Designing a nanobody against a DUF4258 domain-containing protein

The target, a DUF4258 domain-containing protein from Actinomycetota (possibly a single domain of it): MDDKRLSGYPDGGVVIAESARKHGVSDEDMVHAARHAIAEVGQGDRVLLIGAGLDGSLLEVVVLDPDTDPVIIHAMALRPKFYAYLPWGR

The starting binder, a 117-residue nanobody: QVQLVESGGGLVQSGDSLRLSCTASGRTFGIRRTGWYRQAPGKRRELVADIGSSGKINYADSVKGRFTISRDNTKDTVYLQMNSLKPEDTAVYYCNAKAILSSEEYWGKGTQVTVSS

Predicted complex (target, then binder):
């Protein structure tokens, strides 16, 4: 099964695809970053969210179908090409 | 975390138009849908219209063709243009925003719309 669903409840049931785990970001870190995003870049059927993991390091997290059946499909350390989207303040 | 403030409600006559605004403040990232619900006395709260982060729009059947939802991201504001108003549109209209990846929802305090015959 390539896609996993957590417990089935929205707050505890964030859907994470196996592709999201390939860069070693834990499920807890990617969910925390996405739920506490400080920036977003939208495109079509997905959105890139920028937020901090639990240790404060910045992550990029991509969510497919954010309006309907959201699935985290990608997560990794924030790449330099996205630094321009960070807010002016620190 | 998100505060929603509605404006634009009031008393109008049947056939009139009215435009509601819902302005969001606070952390406005990570919202998957924003829209309008309404509740008349003694009735269940019902969806009127909502718009998703991708731009997908839903309308209740009872308002299709008369109401239009739109969004201005530069102002963090969602509008509901209500045309051809009927007495059955009388209700408190609530702005609602649904968070991405959680069950969290945010509600405004509501604005009264009253349509007299």
């Amino acid at each position: 099964m390539d896609d996993k669903r957590l417990s089935g409840y929205p707050d505890g049931g964030v859907v994470i695809a196996e592709s999201a785990r390939k860069h070693g970001v834990s499920d807890e870190d990617m969910v925390h970053a996405a739920r506490h995003a400080i920036a977003e870049v939208g495109q079509g059927d997905r959105v890139l969210l920028i937020g901090a993991g639990l240790d404060g390091s910045l992550l990029e997290v991509v969510v497919l179908d954010p309006d309907t059946d959201p699935v985290i499909i990608h997560a990794m350390a924030l790449r330099p090409k996205f630094y321009a989207y960070l807010p002016w303040g620190r | 975390q998100v505060q929603l403030v509605e404006s634009g409600g009031g008393l109008v006559q049947s056939g009139d138009s009215l435009r509601l605004s819902c302005t969001a403040s606070g952390r406005t990232f990570g919202i998957r849908r924003t829209g309008w619900y309404r509740q008349a006395p003694g009735k269940r709260r019902e969806l009127v219209a909502d718009i998703g982060s991708s731009g997908k729009i839903n309308y209740a059947d009872s308002v299709k063709g008369r109401f239009t939802i739109s969004r201005d991201n530069t102002k963090d504001t969602v509008y509901l243009q209500m045309n051809s108003l009927k007495p059955e549109d009388t209700a408190v209209y609530y702005c609602n925003a649904k968070a991405i990846l959680s069950s969290e929802e945010y509600w405004g305090k509501g604005t009264q719309v009253t349509v007299s015959s």

The target site spans helix residues A34 and R35, a strand including I38, A39 and E40, further strand residues such as V47, V63 and I72, and loop residues such as V14, G44, P66, D67, T68 and P70. Numbering is sequential along each chain, not by an antibody scheme.

All structures and binding outcomes here are predictions rather than measurements. Each trial makes its replacements in the incumbent, the best binder so far, and is judged against it. The starting design is the first incumbent, and has no reliable pose on the target.

Trial 1. The replacement is L to Q at position 101, in CDR3, where the leucine has no assignable contacts. The variant underperforms in silico and is dropped. It too lacks a reliable pose, so no contact explains the difference.

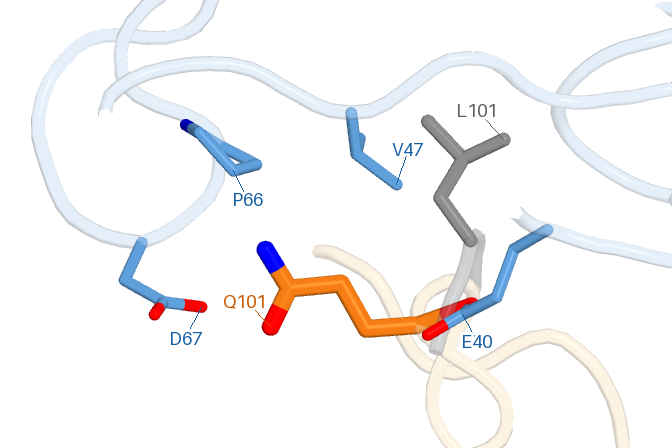
L to Q at position 101 near target E40, V47, P66 and D67, with the old binder laid onto the new pose, the old side chain gray, the new one orange and target residues blue. These views use one predicted model apiece and draw its polar contacts as dashes; a bond that most other predictions lack is treated as absent in the text.

Trial 2. Two replacements are made in CDR2, S to N at position 53 and K to R at position 56; neither old residue has defined contacts. The pair is predicted to strengthen binding, and the variant becomes the incumbent. A pose emerges in which N53 hydrogen-bonds to target E40 and rests against P66, while R56 grazes target D67 and T68. The longer, amide-bearing side chain at 53 may help anchor the loop, but the credit cannot be divided between the two changes.

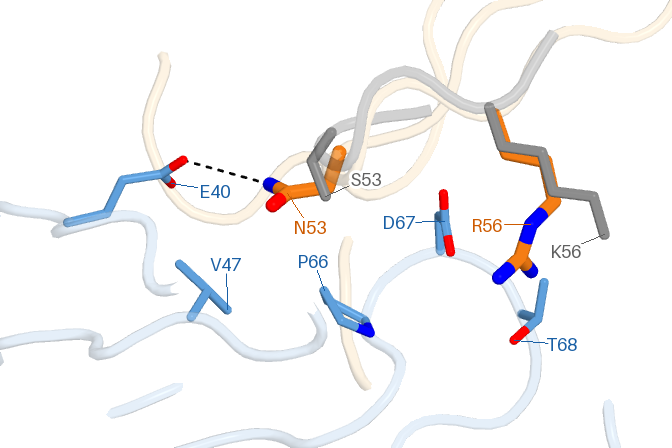
S to N at position 53 and K to R at position 56, with target E40, V47, P66, D67 and T68.

Trial 3. This trial combines N to S at position 53 with L to F at position 101. N53 contacts target E40 and P66; L101 lies against target V14, V63, P70 and I72, and its backbone hydrogen-bonds to R35. The variant is far inferior by the score and is discarded. No dependable pose remains. Serine may fall short of E40, or the aromatic ring may crowd the leucine's patch, or both.

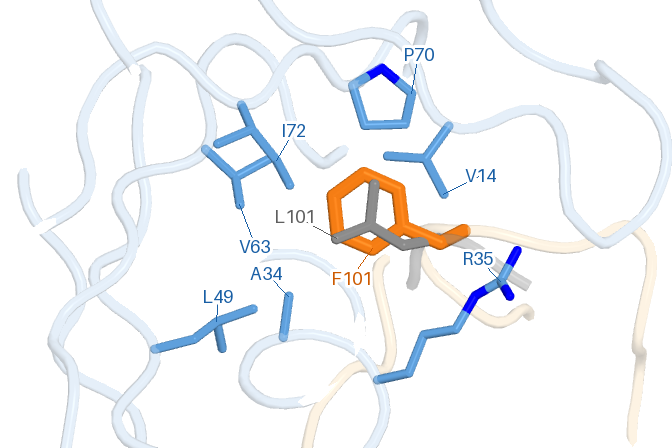
L to F at position 101, with target V14, A34, R35, V63, P70 and I72.

Trial 4. The replacement is N to R at position 53, where asparagine bonds to target E40 and touches P66. The score is essentially level, and N53 stays. Arginine forms a salt bridge with target E40, lies along V47, P66 and D67, and bonds to D67 through its backbone. The cost of ordering and desolvating a long charged side chain may cancel these additions.

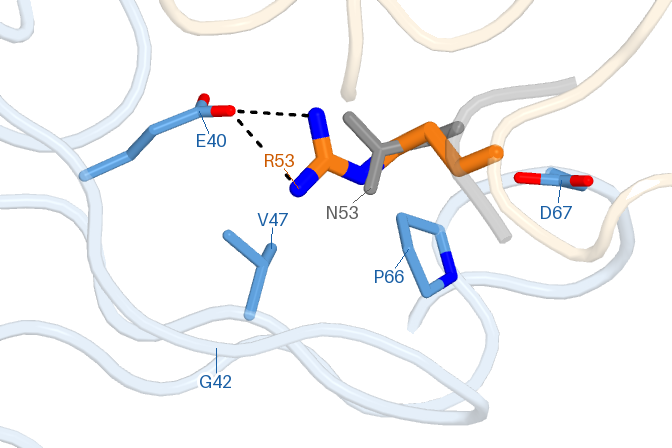
N to R at position 53, with target E40, G42, V47, P66 and D67.

Trial 5. In CDR1, the replacement is R to K at position 33, a residue that only brushes target D67. Predicted binding is about unchanged, so the incumbent keeps R33. Lysine makes the same glancing contact with the same charge, which probably explains the tie.

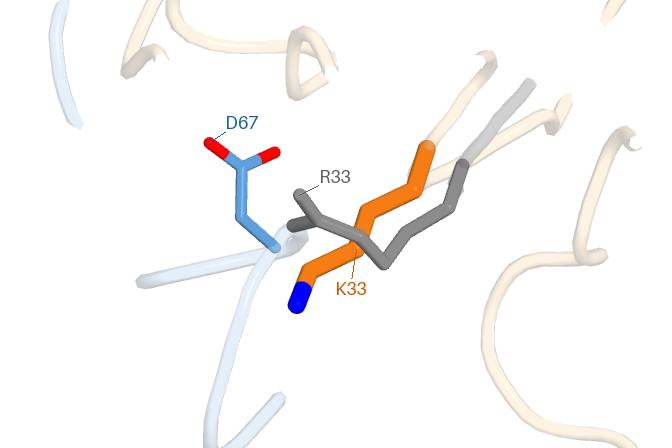
R to K at position 33, with target D67.

Trial 6. The replacement is G to D at position 30, in CDR1, where the glycine backbone hydrogen-bonds to target E40. The variant underperforms badly in silico and is set aside. Its placement becomes uncertain. Aspartate brings a negative charge close to a glutamate and adds a side chain where there was none, so repulsion and crowding are both plausible causes.

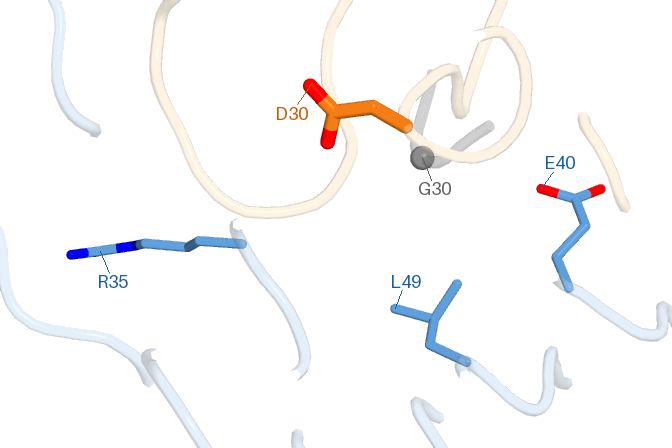
G to D at position 30, with target R35, E40 and L49.

Trial 7. The replacement is F to Y at position 29, whose CDR1 ring lies across target A37, I38, A39 and E40. The two designs perform alike in silico, and F29 is retained. Tyrosine covers the same residues, and its hydroxyl apparently neither finds a partner nor gets in the way.

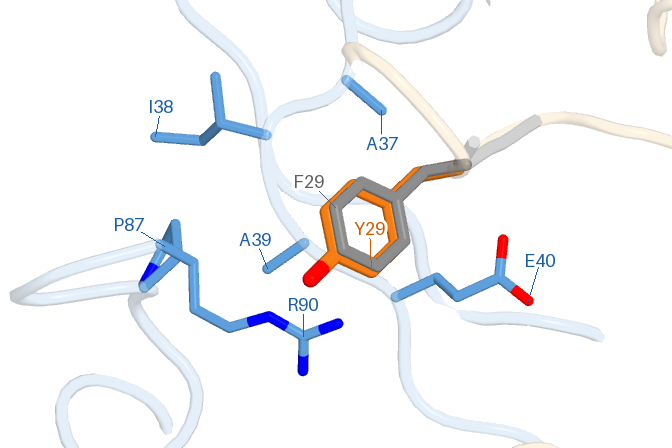
F to Y at position 29, with target A37, I38, A39, E40, P87 and R90.

Trial 8. In CDR2, the replacement is S to R at position 54, where serine hydrogen-bonds to target D67 through both side chain and backbone. The variant is superior by the score and takes over as incumbent. R54 keeps the backbone bond, lies against target G42, P66 and D67, and reaches the backbone of G44 with a hydrogen bond. Binder R33 gains a bond to the backbone of target D67, and the backbones of binder G55 and R56 also bond to D67. The arginine's reach and a better-seated CDR2 probably account for the gain; no salt bridge appears.

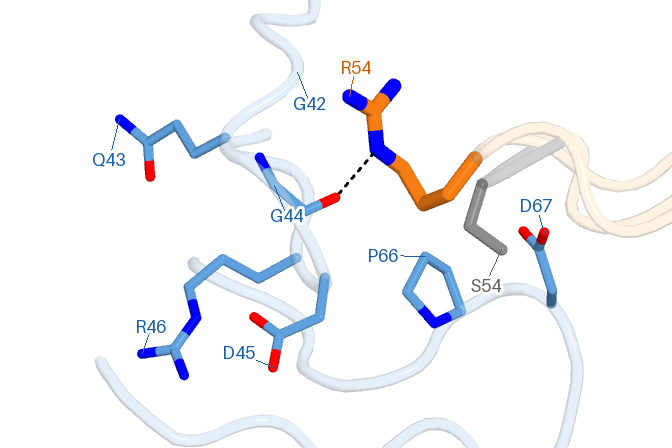
S to R at position 54, with target G42, G44, D45, P66 and D67.

Trial 9. The replacement is G to E at position 52, a CDR2 residue in marginal contact with target D67. It is predicted to weaken binding sharply, and G52 stays. The variant has no well-defined pose. Glutamate may repel D67 or disturb the neighboring stretch of CDR2 that holds it, so a light contact need not mean a position is free to vary.

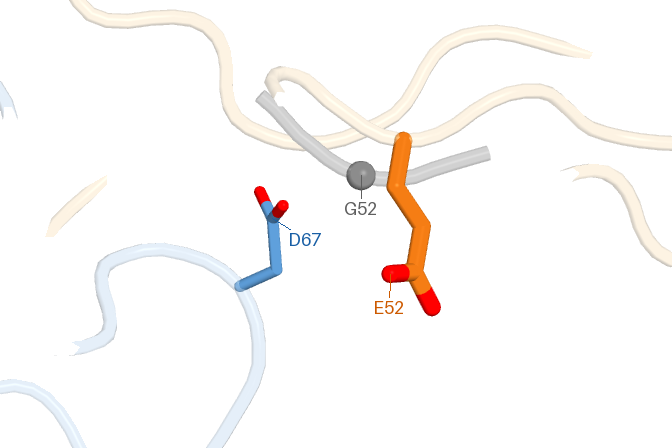
G to E at position 52, with target D67.

Trial 10. The replacement is L for the CDR1 aromatic residue, F to L at position 29, where the ring covers target A37 through E40. The score scarcely moves, and the incumbent stands. Leucine gives up A37 but keeps I38, A39 and E40, suggesting that a large hydrophobic side chain suffices here without being aromatic.

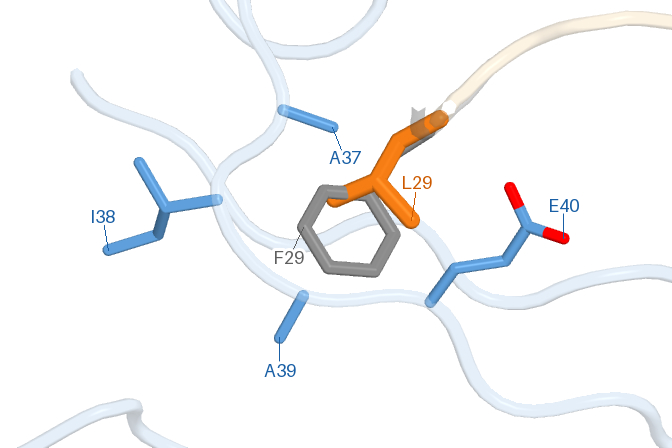
F to L at position 29, with target A37, I38, A39 and E40.

Trial 11. Two replacements come together, F to R at position 29 and E to R at position 104. F29 rests on target A37 through E40, while E104, in CDR3, has no consistent target contact. The variant is greatly inferior by the score and is dropped. It cannot be placed with confidence. Putting a charge in place of the hydrophobic contact at 29 is a likely cause, although the charge reversal at 104 could also contribute.

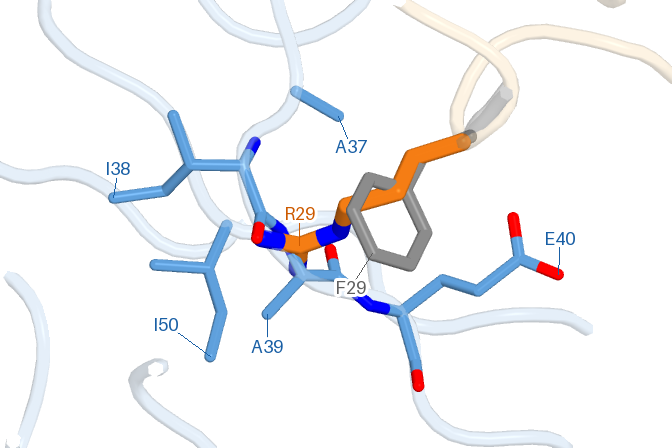
F to R at position 29, with the variant laid onto the earlier design's pose beside target A37, I38, A39, E40 and I50.

Trial 12. In CDR3, the replacement is I to L at position 100, where isoleucine sits against target V63 and P66. The variant outperforms the incumbent in silico and succeeds it. Leucine keeps both contacts and adds target P70, while binder R32 comes to rest on target D67. The two side chains are isomers, so the gain probably reflects shape: branching farther from the backbone seems to fit this nonpolar patch better.

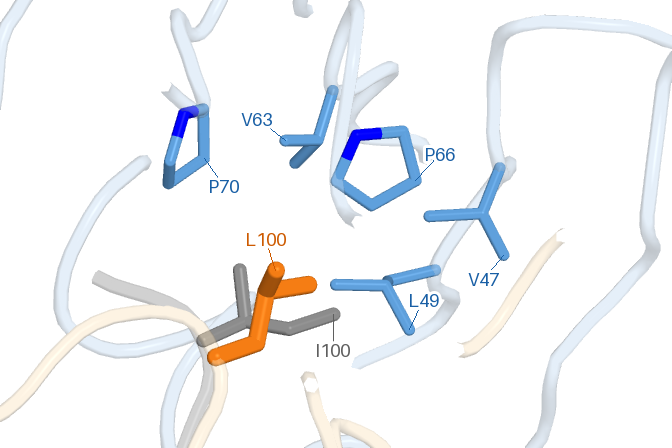
I to L at position 100, with target V47, L49, V63, P66 and P70.

Trial 13. The replacement is L to Q at position 101. In this incumbent the leucine nestles among target V14, A34, V63 and I72, with a backbone hydrogen bond to R35. Binding is predicted to weaken greatly, and L101 is kept. The pose becomes unreliable. Glutamine is similar in size, but its amide would probably shed water without finding partners among these nonpolar side chains.

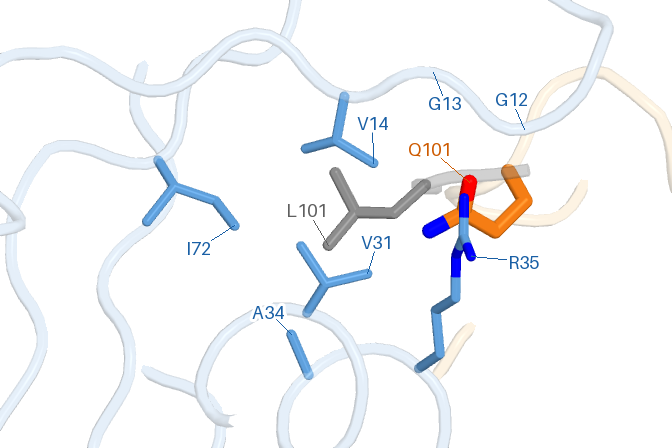
L to Q at position 101, with the variant laid onto the earlier design's pose beside target V14, A34, R35 and I72.

Trial 14. In CDR1, the replacement is R to Q at position 27, where arginine hydrogen-bonds to the backbone of target R35 and leans on H36. The variant is comparable by the score, and R27 remains. Glutamine loses the bond and only skims target H36 and A37, which suggests that the arginine's contacts contribute little.

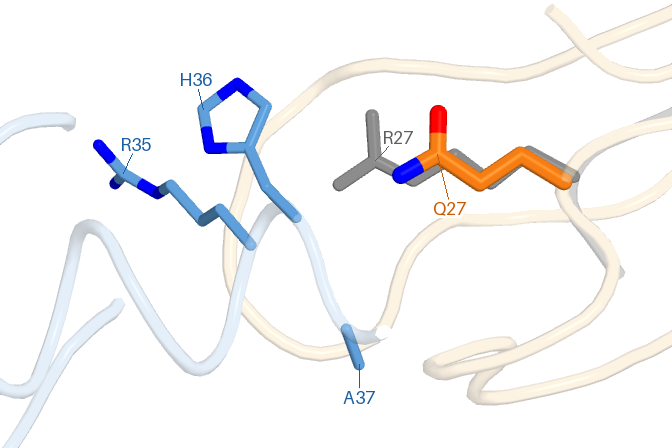
R to Q at position 27, with target R35, H36 and A37.

Trial 15. The replacement is L to D at position 100, where leucine contacts target V63, P66 and P70. The variant underperforms by a wide margin in silico and is discarded. No trustworthy pose is found. A short, charged side chain likely forfeits the hydrophobic contact and is costly to bury against valine and proline.

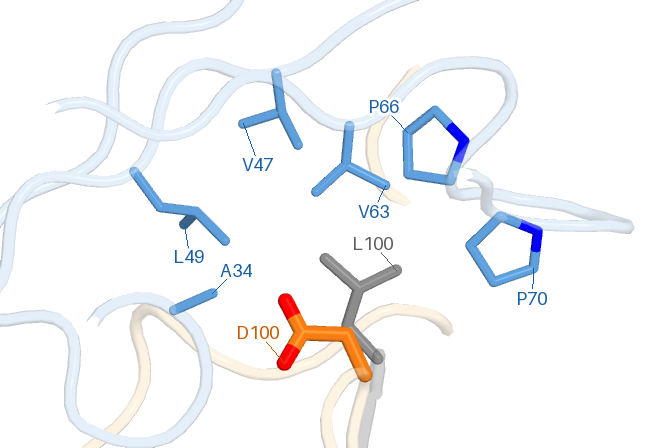
L to D at position 100, with the variant laid onto the earlier design's pose beside target V47, L49, V63, P66 and P70.

Trial 16. The replacement is L to P at position 101, whose side chain meets target V14, A34, V63 and I72 and whose backbone bonds to R35. The variant is far inferior by the score, so the incumbent holds. Its position on the target is unresolved. Proline is nonpolar but short, restricts the backbone and lacks an amide hydrogen, so it may spoil both the packing and the loop's shape.

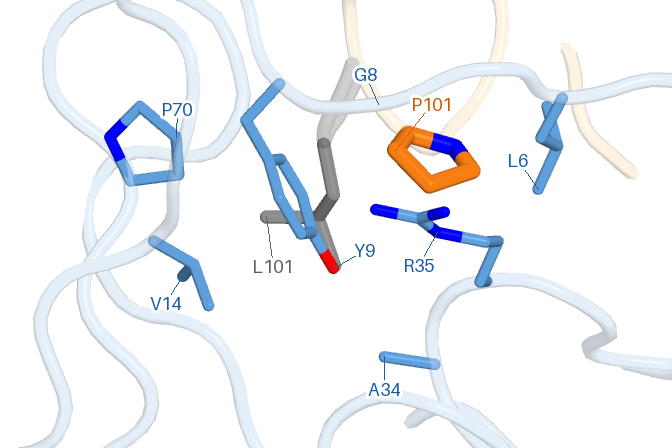
L to P at position 101, with target Y9, V14, A34, R35 and P70.

Trial 17. The replacement is L to H at position 100, the residue resting on target V63, P66 and P70. A large weakening of binding is predicted, and L100 stays. The variant settles into no convincing pose. Histidine offers bulk, but as a flat, polar ring; taken with aspartate and isoleucine, it suggests that this patch prefers aliphatic side chains.

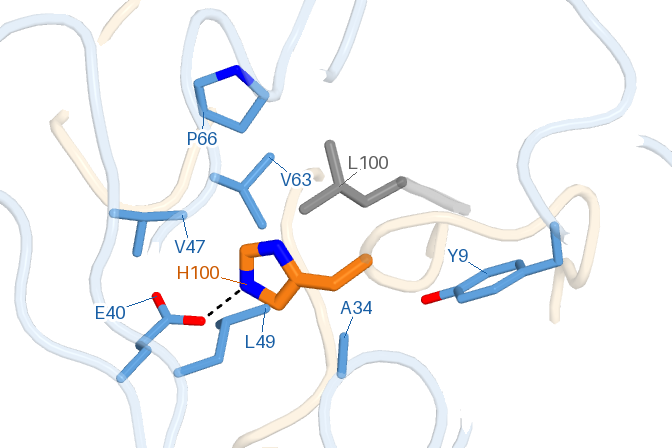
L to H at position 100, with target A34, E40, V47, L49, V63 and P66.

Trial 18. In CDR1, the replacement is R to K at position 32, where arginine lies against target D67 and P70. The change is predicted to strengthen binding, and the variant becomes the incumbent. Lysine keeps D67, trades P70 for T68 and hydrogen-bonds to the T68 backbone. With charge conserved, the likely advantage is a smaller end group that fits this target loop more closely.

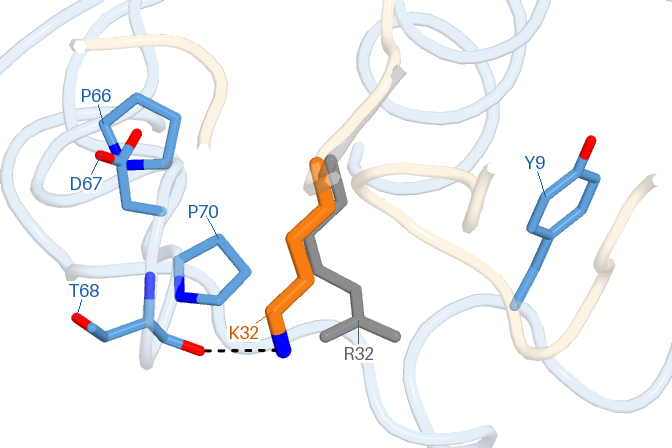
R to K at position 32, with target P66, D67, T68 and P70.

Trial 19. The replacement is L to Q at position 101, where leucine now touches target V14 and I72 and keeps its backbone bond to R35. The variant underperforms severely in silico and is dropped. The pose is again lost, suggesting that the gain at position 32 cannot make up for a polar residue in this hydrophobic contact.

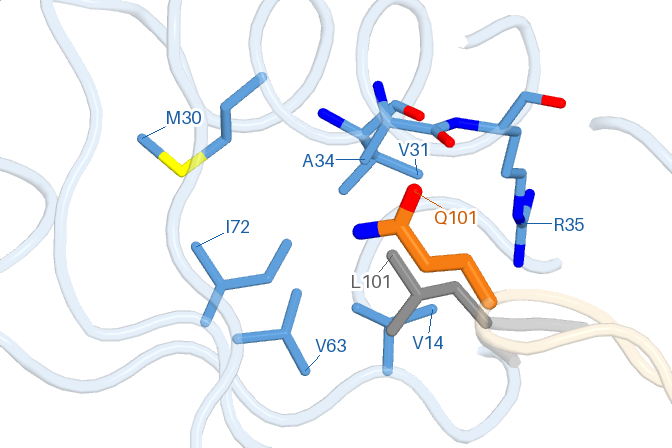
L to Q at position 101, with the variant laid onto the earlier design's pose beside target V14, A34, R35, V63 and I72.

The best design overall is the incumbent from trial 18. It carries R to K at position 32, S to N at 53, S to R at 54, K to R at 56 and I to L at 100. It far outperforms the start in silico, and its predicted interface is confidently defined.

Its sequence is: QVQLVESGGGLVQSGDSLRLSCTASGRTFGIKRTGWYRQAPGKRRELVADIGNRGRINYADSVKGRFTISRDNTKDTVYLQMNSLKPEDTAVYYCNAKALLSSEEYWGKGTQVTVSS

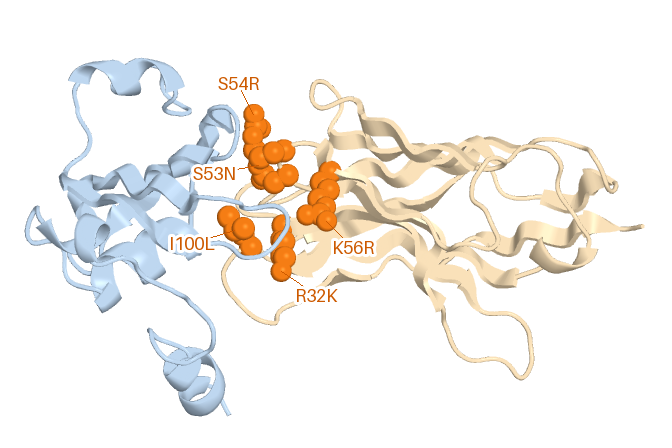
The whole final complex, with the target pale blue, the binder pale orange and the side chains that differ from the start as orange spheres.

The predictions favor a binder that combines hydrophobic packing with a polar grip on the target's D67 loop. In CDR3, they favor leucine at position 100, against target V63, P66 and P70, and at 101, against target V14 and I72. In CDR1, position 29 takes a large, mostly nonpolar side chain over target I38 through E40, with F, Y and L serving about equally.

For the polar grip, they favor N or R at binder position 53 to engage target E40, R at 54 to reach the target G44 backbone, and K at 32 to bond to the target T68 backbone. The backbone of binder residues 53 through 56 holds target D67, though the separate value of arginine at 56 is untested. Positions 27 and 33 tolerate the mild changes tried.

The predictions argue against acidic replacements for binder G30 and G52, which lie by target E40 and D67, against polar or charged residues at 100, and against glutamine or proline at 101. Arginine at 29 or 104, serine at 53 and phenylalanine at 101 warrant caution, though as replacements each fares poorly only as part of a pair.